# A Minibinder at the Strand Edge of a HIT Domain

A tyrosine projects from a helix of the target, a HIT domain-containing protein from Candidatus Marsarchaeota group 2, and the starting binder lays its own helix across that ring. Close by, the two proteins pair β-strands.

Target sequence: MKNLWAPWRMVYVESWSESPNGCFLCDAAGNPSREKLVLERNPHALAILNLYPYNPGHLLVAPVRHVDDFSLLGEEESVGLYRTLLKWIGQVKSRLKPDGLNVGVNIGVAGGAGLPQHLHIHVVPRWRGDTDFMPIVASTKVMPELLESTYQKLTQDS

Starting binder: SDDFEEMLLYVMILLKENDGMLILSEFNGKAYIFNEYDGKEYIAEVKNVEDVKKAVEEFKKEAGI

This is the structural model for those sequences.
């Protein structure tokens, strides 16, 4: 199967060429901001809304540390990552009220498969009648207004 | 649910031991575990951690690993 490159990767490459490790997750973890769609940055984990989502509310949860293998995470990092993951699963469920949820790694090319050097977990909301959760070539045109509305829903009153 | 959170915790442990695509899915009160080996996809309905363990073992058996 051909590994398809997501269109939004060019935007990320240009914007993070001077980032630590050439990695947008490292940049977001080191200098978190609303403009980078960072939902949470804590000592061990980063939650960030995906700029080019499969579905509305698609977010990533990643360790702060730049590692490519879950076996490299220490106990405190693993617990911190898991707790952050559960929190944002809860926020997605309560604020976006999806019909379902996919949680996992290596989910298609649109979900961040182009950054294998910094591991991350995808949280993908599902609605009845959306596309399959299997690998999808995402040429998704995400309106800025949808991303801003989604970010506000996930973070409002938190 | 409590069962979903327990299954997710177990998936996190599996991620420390396994490579590849591993997805825990929940839709309309039913949960599924999805894996991919050598470009072939495997899916099973799961209700608890024991179901996840059995499903992963069966996926590997069917994949020849």
């Amino acid at each position: 199967m051909k590994n398809l490159w997501a269109p939004w990767r060019m935007v990320y490459v240009e914007s993070w060429s001077e980032s630590p490790n050439g990695c947008f997750l490292c940049d977001a973890a080191g200098n978190p901001s609303r403009e980078k769609l960072v939902l949470e940055r804590n000592p061990h984990a980063l939650a960030i809304l995906n700029l080019y989502p499969y579905n509305p509310g698609h977010l990533l949860v990643a360790p702060v540390r730049h590692v490519d293998d879950f076996s490299l995470l220490g106990e405190e990092e693993s617990v911190g990552l898991y707790r952050t993951l559960l929190k944002w699963i809860g926020q997605v469920k309560s604020r976006l009220k999806p019909d379902g949820l996919n949680v996992g790694v290596n989910i298609g090319v649109a979900g961040g498969a182009g950054l294998p050097q910094h591991l991350h977990i995808h949280v993908v909301p599902r609605w009845r009648g959306d596309t399959d959760f299997m690998p999808i070539v995402a040429s998704t045109k995400v309106m800025p207004e949808l991303l801003e509305s989604t970010y506000q829903k996930l973070t409002q009153d938190s | 649910s409590d069962d979903f959170e327990e299954m997710l915790l177990y998936v996190m442990i599996l991620l420390k031991e396994n490579d590849g695509m591993l997805i825990l899915s929940e839709f309309n009160g039913k949960a599924y575990i999805f894996n991919e080996y050598d470009g072939k996809e495997y899916i099973a309905e799961v209700k608890n951690v024991e179901d996840v363990k059995k499903a992963v073992e069966e996926f590997k058996k069917e994949a020849g690993i």

The tyrosine is target Y82, met by binder E5, L8, L9 and M12. The binder's first strand hydrogen-bonds through the backbone of L22, L24 and E26 to target V105, V103 and L101. All structures and outcomes here come from computational prediction, and real binding may differ. Each step tests one binder substitution against the incumbent, the best design so far.

## Step 1: E26L

E26L is predicted to diminish binding sharply. The glutamate, on the first strand, forms a salt bridge with target K93. Leucine keeps the backbone bond to target L101 but has no charge to offer the lysine, and nearby binder N28 loses its backbone bond to target D99. The charge pair probably helps secure this end of the strand.

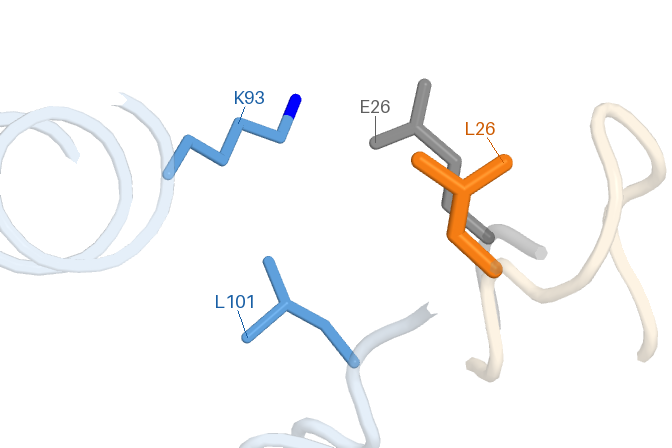
E26L beside target K93 and L101, with the old side chain gray, the new one orange and target residues blue. In every panel, a dashed line is a polar contact in that particular model; the text goes by what most predictions agree on, which may be fewer bonds.

## Step 2: F27D

Predicted binding is reduced by F27D. The phenylalanine, next along the strand, rests against target D99, G100, R126, W127 and R128. Aspartate trades that broad contact for a salt bridge with R128, and binder N28 again loses its backbone bond. An exposed charge pair seems a poor replacement for a well-fitted ring.

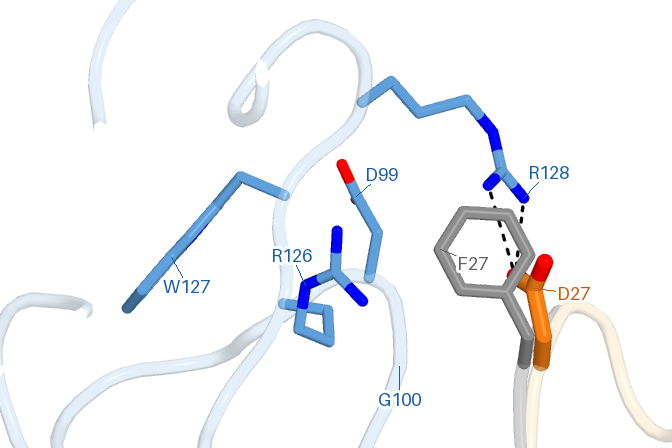
F27D with target D99, G100, R126, W127 and R128.

## Step 3: N28D

N28D is predicted to boost binding. In the loop after the first strand, asparagine hydrogen-bonds to target R128 and to the backbone of target D99. Aspartate gives up the backbone bond but forms a salt bridge with R128, while binder E41 gains one with target R9. The likely benefit is a charge that complements the arginine with the F27 ring still in place. This design becomes the incumbent.

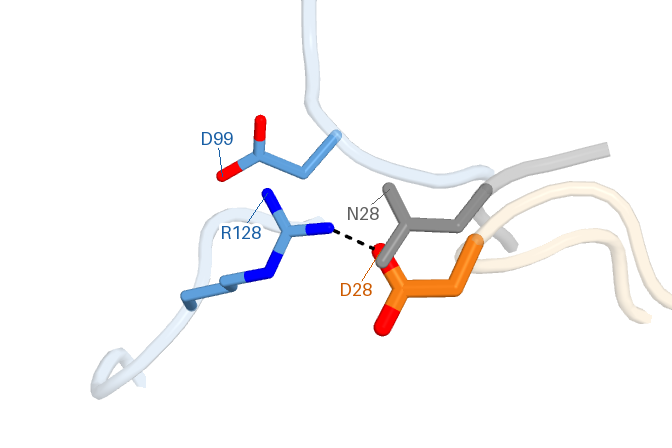
N28D with target D99 and R128.

## Step 4: F27W

F27W is predicted to impair binding severely. Of the phenylalanine's partners, tryptophan retains only target G100 and R126, and the binder shifts. Binder D28 loses its salt bridge, and binder L8 leaves target Y82 and L85. The larger ring apparently cannot fit without disturbing the rest of the interface, so F27 stays.

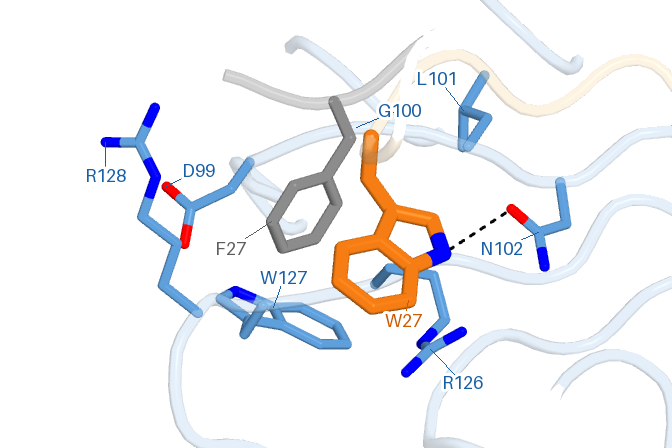
F27W among target D99, G100, R126, W127 and R128.

## Step 5: L22V

With L22V, predicted binding is essentially unchanged. Both residues make the same backbone bond to target V105. This strand position seems to contribute mainly through its main chain, which valine supplies equally well. The incumbent keeps leucine.

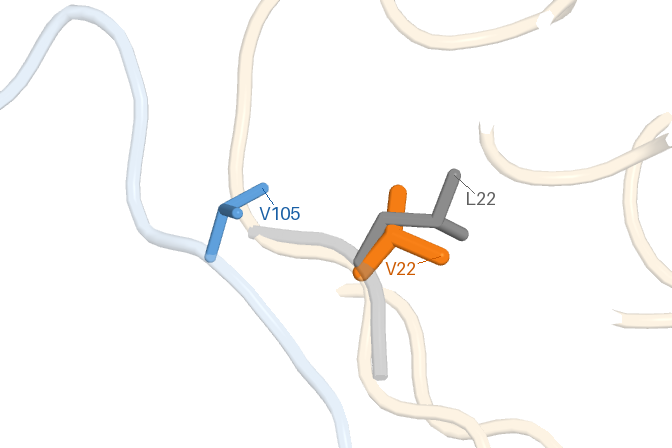
L22V opposite target V105.

## Step 6: Y32S

Y32S is predicted to be harmless, though it brings no gain and is not kept. On the binder's second strand, tyrosine lies against target W5, and the much smaller serine still reaches it. The aromatic ring appears dispensable here.

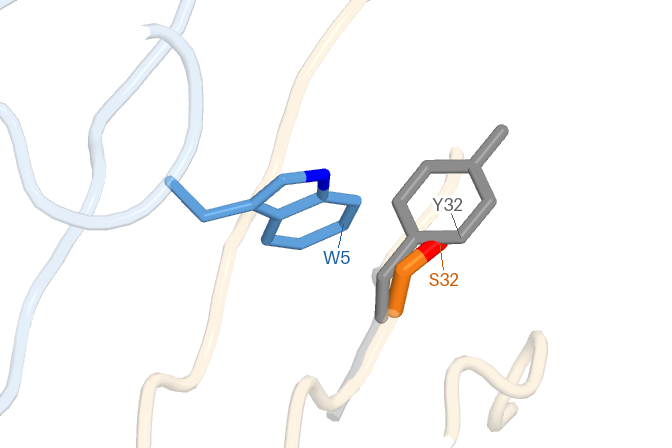
Y32S next to target W5.

## Step 7: F34L

Predicted binding holds about level with F34L. This second-strand position also touches target W5, before and after the substitution. An aliphatic side chain seems to serve as well as a ring, and the incumbent stands.

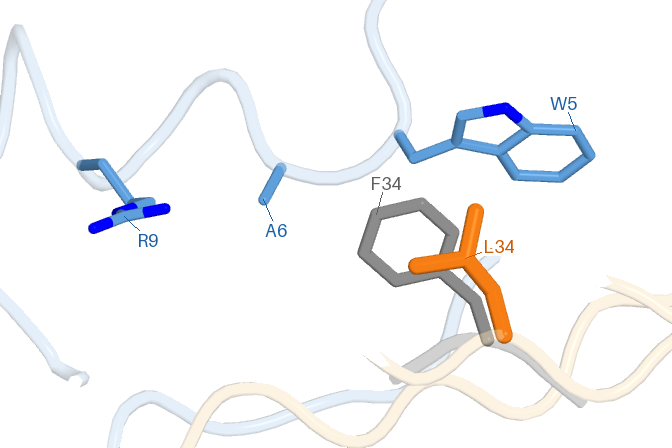
F34L near target W5, A6 and R9.

## Step 8: I23V

I23V leaves predicted binding much as it is. In the incumbent, this first-strand isoleucine contacts target A6, W8 and G104; valine contacts target W5, W8, N102 and G104. Both are nonpolar and β-branched, which may explain why one can stand in for the other. The substitution is not adopted.

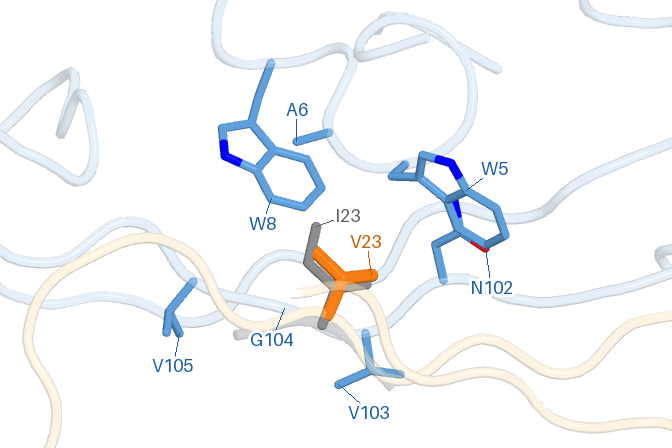
I23V with target W5, A6, W8, N102 and G104.

## Step 9: L24Q

L24Q is predicted to be very harmful. Leucine sits midway along the paired strand, with its backbone bonded to target V103. The glutamine variant cannot be placed reliably on the target, so its contacts offer no explanation. One possibility is that a polar amide is unwelcome in a largely nonpolar space.

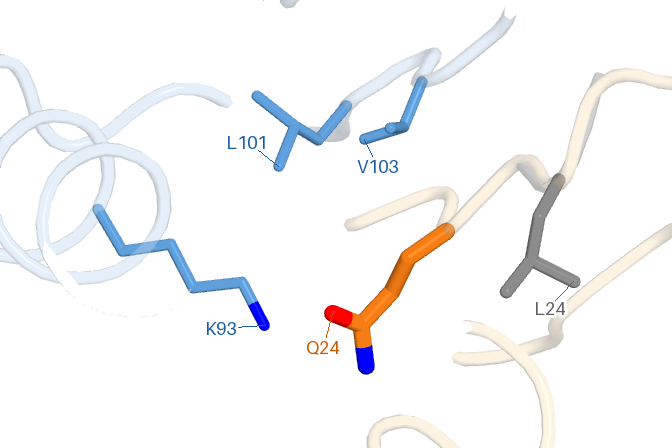
L24Q, superposed on the earlier design's pose, with target K93, L101 and V103.

## Step 10: G20L

Predicted binding is greatly reduced by G20L. Glycine, in the loop leading into the first strand, only grazes target V105 and I107. With leucine, no dependable binding arrangement emerges. The loop may need a backbone conformation that favors glycine, or may lack room for a side chain.

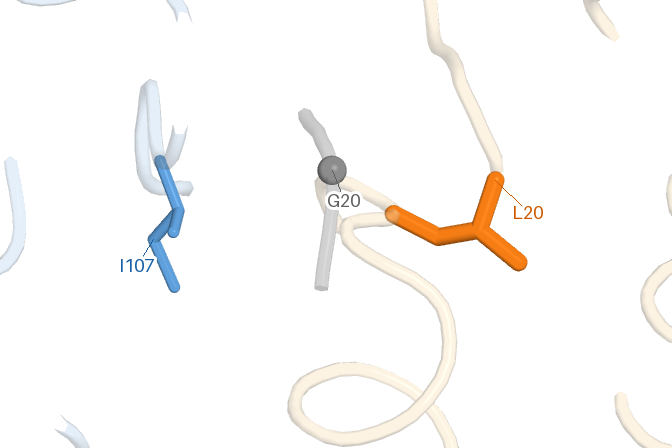
G20L, overlaid on the earlier design's pose, beside target I107.

## Step 11: E41F

E41F makes no appreciable difference to predicted binding. The glutamate, on the third strand, pairs with target R9, whereas phenylalanine finds no lasting partner. Binder E36 and M21 also lose contact with R9, which suggests that this arginine contributes little. E41 is retained.

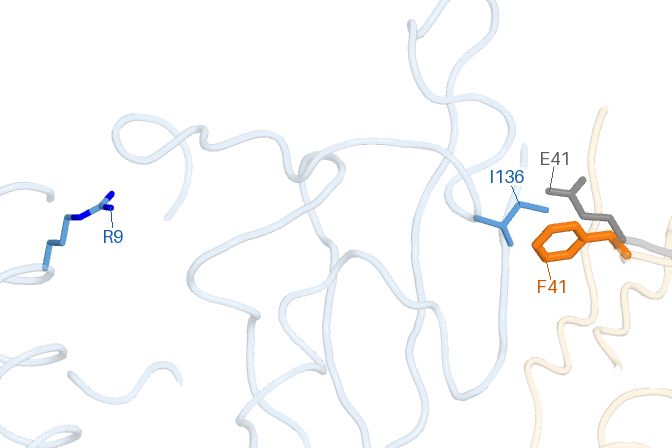
E41F near target R9 and I136.

## Step 12: L24Y

L24Y is predicted to impair binding greatly. Leucine pairs through its backbone with target V103, but the tyrosine variant, like the glutamine one, has no trustworthy placement. Both replacements bring a polar group and a different shape, so the position probably needs a compact nonpolar side chain. The incumbent keeps L24.

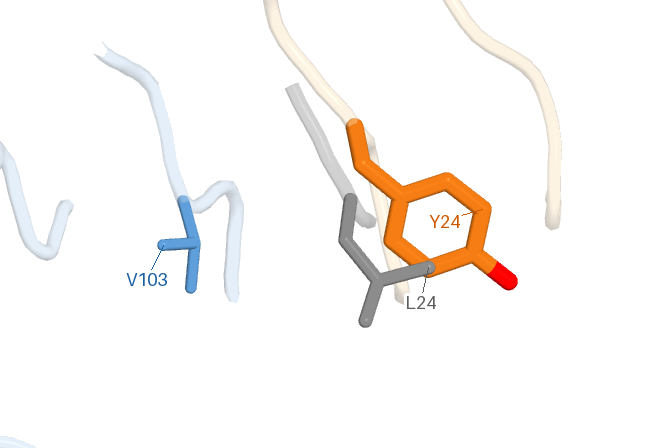
L24Y opposite target V103.

## Step 13: E41Y

Predicted binding is again about the same with E41Y. The salt bridge to target R9 disappears, and tyrosine merely brushes target V137. With either aromatic residue tolerated, position 41 looks peripheral, and the incumbent is unaltered.

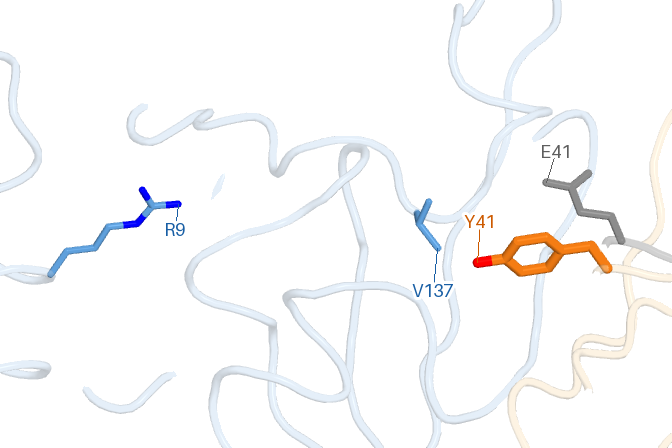
E41Y with target R9 and V137.

## Step 14: M12A

M12A is predicted to diminish binding markedly. Methionine reaches from the binder's first helix to target L81, Y82 and I121, and alanine is too short to hold any of them. Binder E5 and L8 also lose their contacts with target L86 and L85, respectively. The long, flexible side chain probably fills a hydrophobic recess and seats the helix, and it remains.

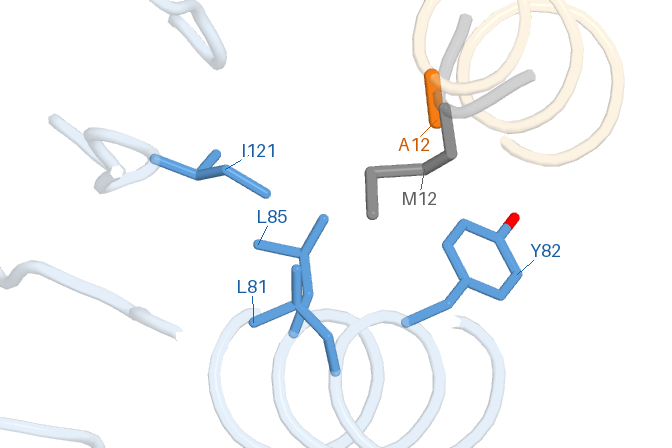
M12A facing target L81, Y82, L85 and I121.

## Step 15: D19R

D19R is predicted to improve binding. Aspartate, in the loop before the first strand, lightly touches target I107, while arginine has no consistent target contact. Binder G20 gains a backbone bond to I107 and binder L15 reaches target I121, though some contacts with target W8 and R9 are lost. The G20 bond also appears in steps that bring no gain, so the contacts do not clearly explain the result. The new incumbent carries both D19R and N28D.

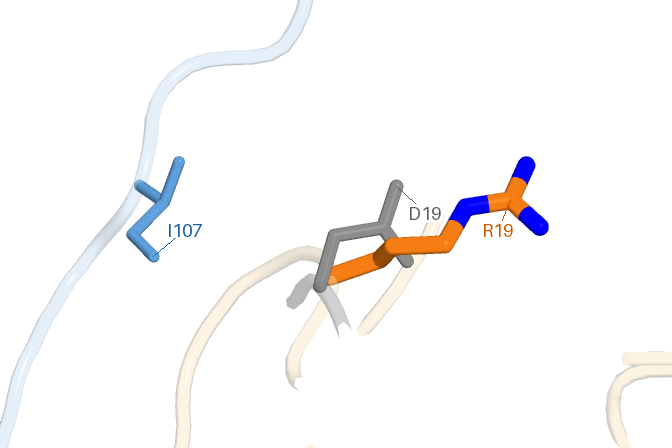
D19R near target I107.

## Step 16: I23T

I23T is predicted to be harmful. Isoleucine now lies against target M10 and N102. Threonine contacts target W8, N102 and G104 and hydrogen-bonds to the backbone of target W5, while binder L15 loses target I121. Since similarly sized valine is tolerated in the previous incumbent, polarity is the likelier cause: the new bond may not repay the cost of burying a hydroxyl. I23 stays.

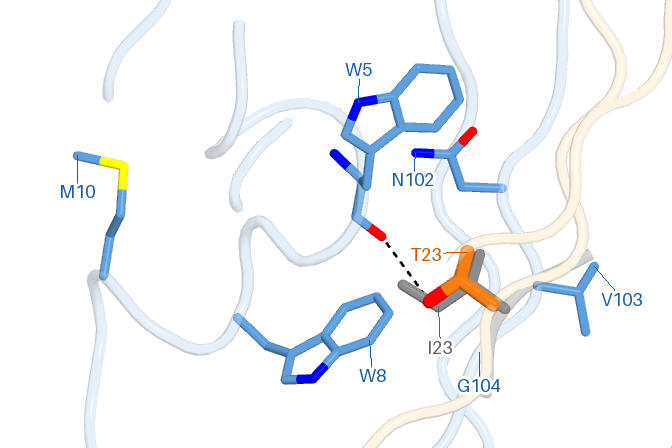
I23T with target W5, W8, M10, N102 and G104.

## Step 17: F4A

Predicted binding is reduced with F4A, which is set aside. Near the start of the first helix, phenylalanine only skims target K93 and V103. Alanine makes no stable contact, and binder E5 loses target L86. The ring may shield the edge of the interface or support the helix, doing more than its light contact suggests.

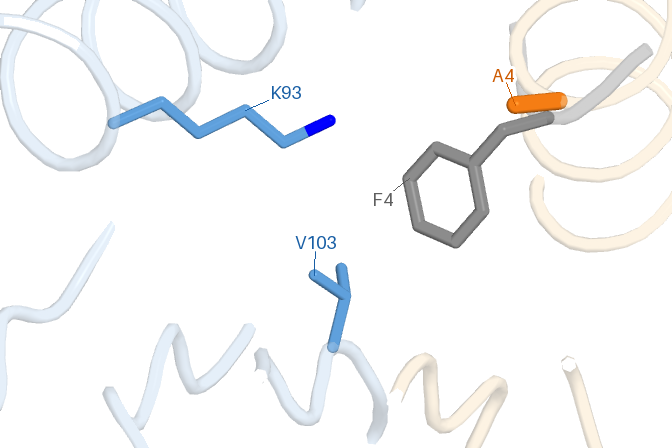
F4A near target K93 and V103.

## Step 18: S1D

S1D is predicted to be neutral and is not adopted. Neither serine nor aspartate at the binder's amino terminus engages the target, so the added charge has no evident partner.

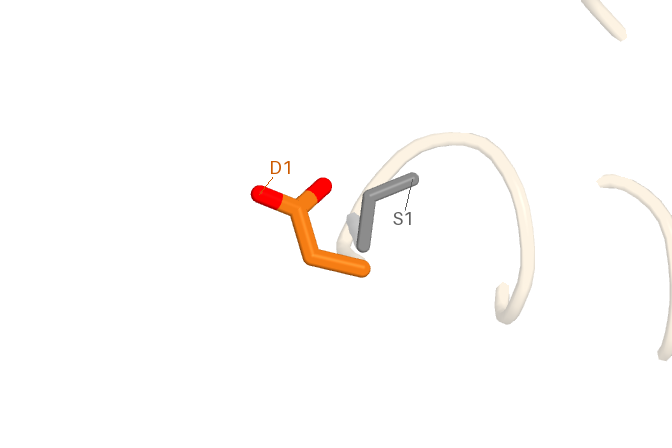
S1D, with no target residue close enough to be drawn.

## The resulting design

The best design overall carries D19R and N28D. Its predicted binding is greatly improved over the start, and its interface is modelled with confidence.

Final binder: SDDFEEMLLYVMILLKENRGMLILSEFDGKAYIFNEYDGKEYIAEVKNVEDVKKAVEEFKKEAGI

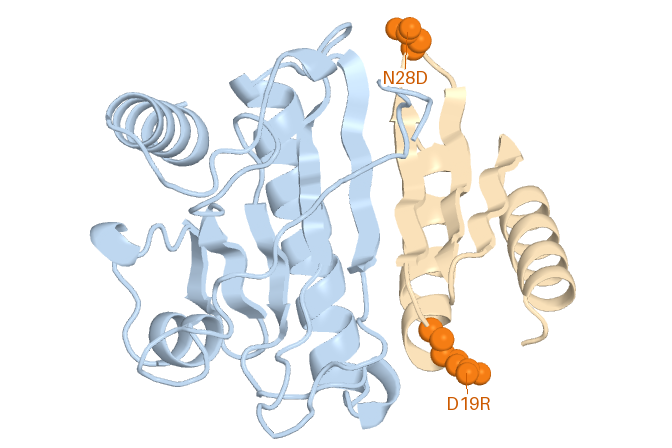
The final complex, with the target pale blue, the binder pale orange and the side chains that differ from the start as orange spheres.

## What this target wants

The predictions favor a helix laid over the hydrophobic surface around target Y82, together with a strand paired along target L101 to I107. On the helix, binder M12 needs a long nonpolar side chain, flanked by L8 and L15, and F4 does better than alanine. On the strand, the preferred pattern is a nonpolar β-branched residue at 23, leucine at 24, glutamate at 26 facing target K93, and phenylalanine at 27. In the adjoining loops, the predictions favor glycine at 20, aspartate at 28 facing target R128, and, for less clear reasons, arginine at 19.

Binder positions 1, 22, 32, 34 and 41 tolerate the replacements tried. The changes to avoid, by these predictions, are trimming the helix's nonpolar side chains, adding bulk at 20 or 27, removing the charge at 26, and bringing polar groups into 23 or 24. A new salt bridge or hydrogen bond is not expected to pay when it displaces well-fitted nonpolar contact.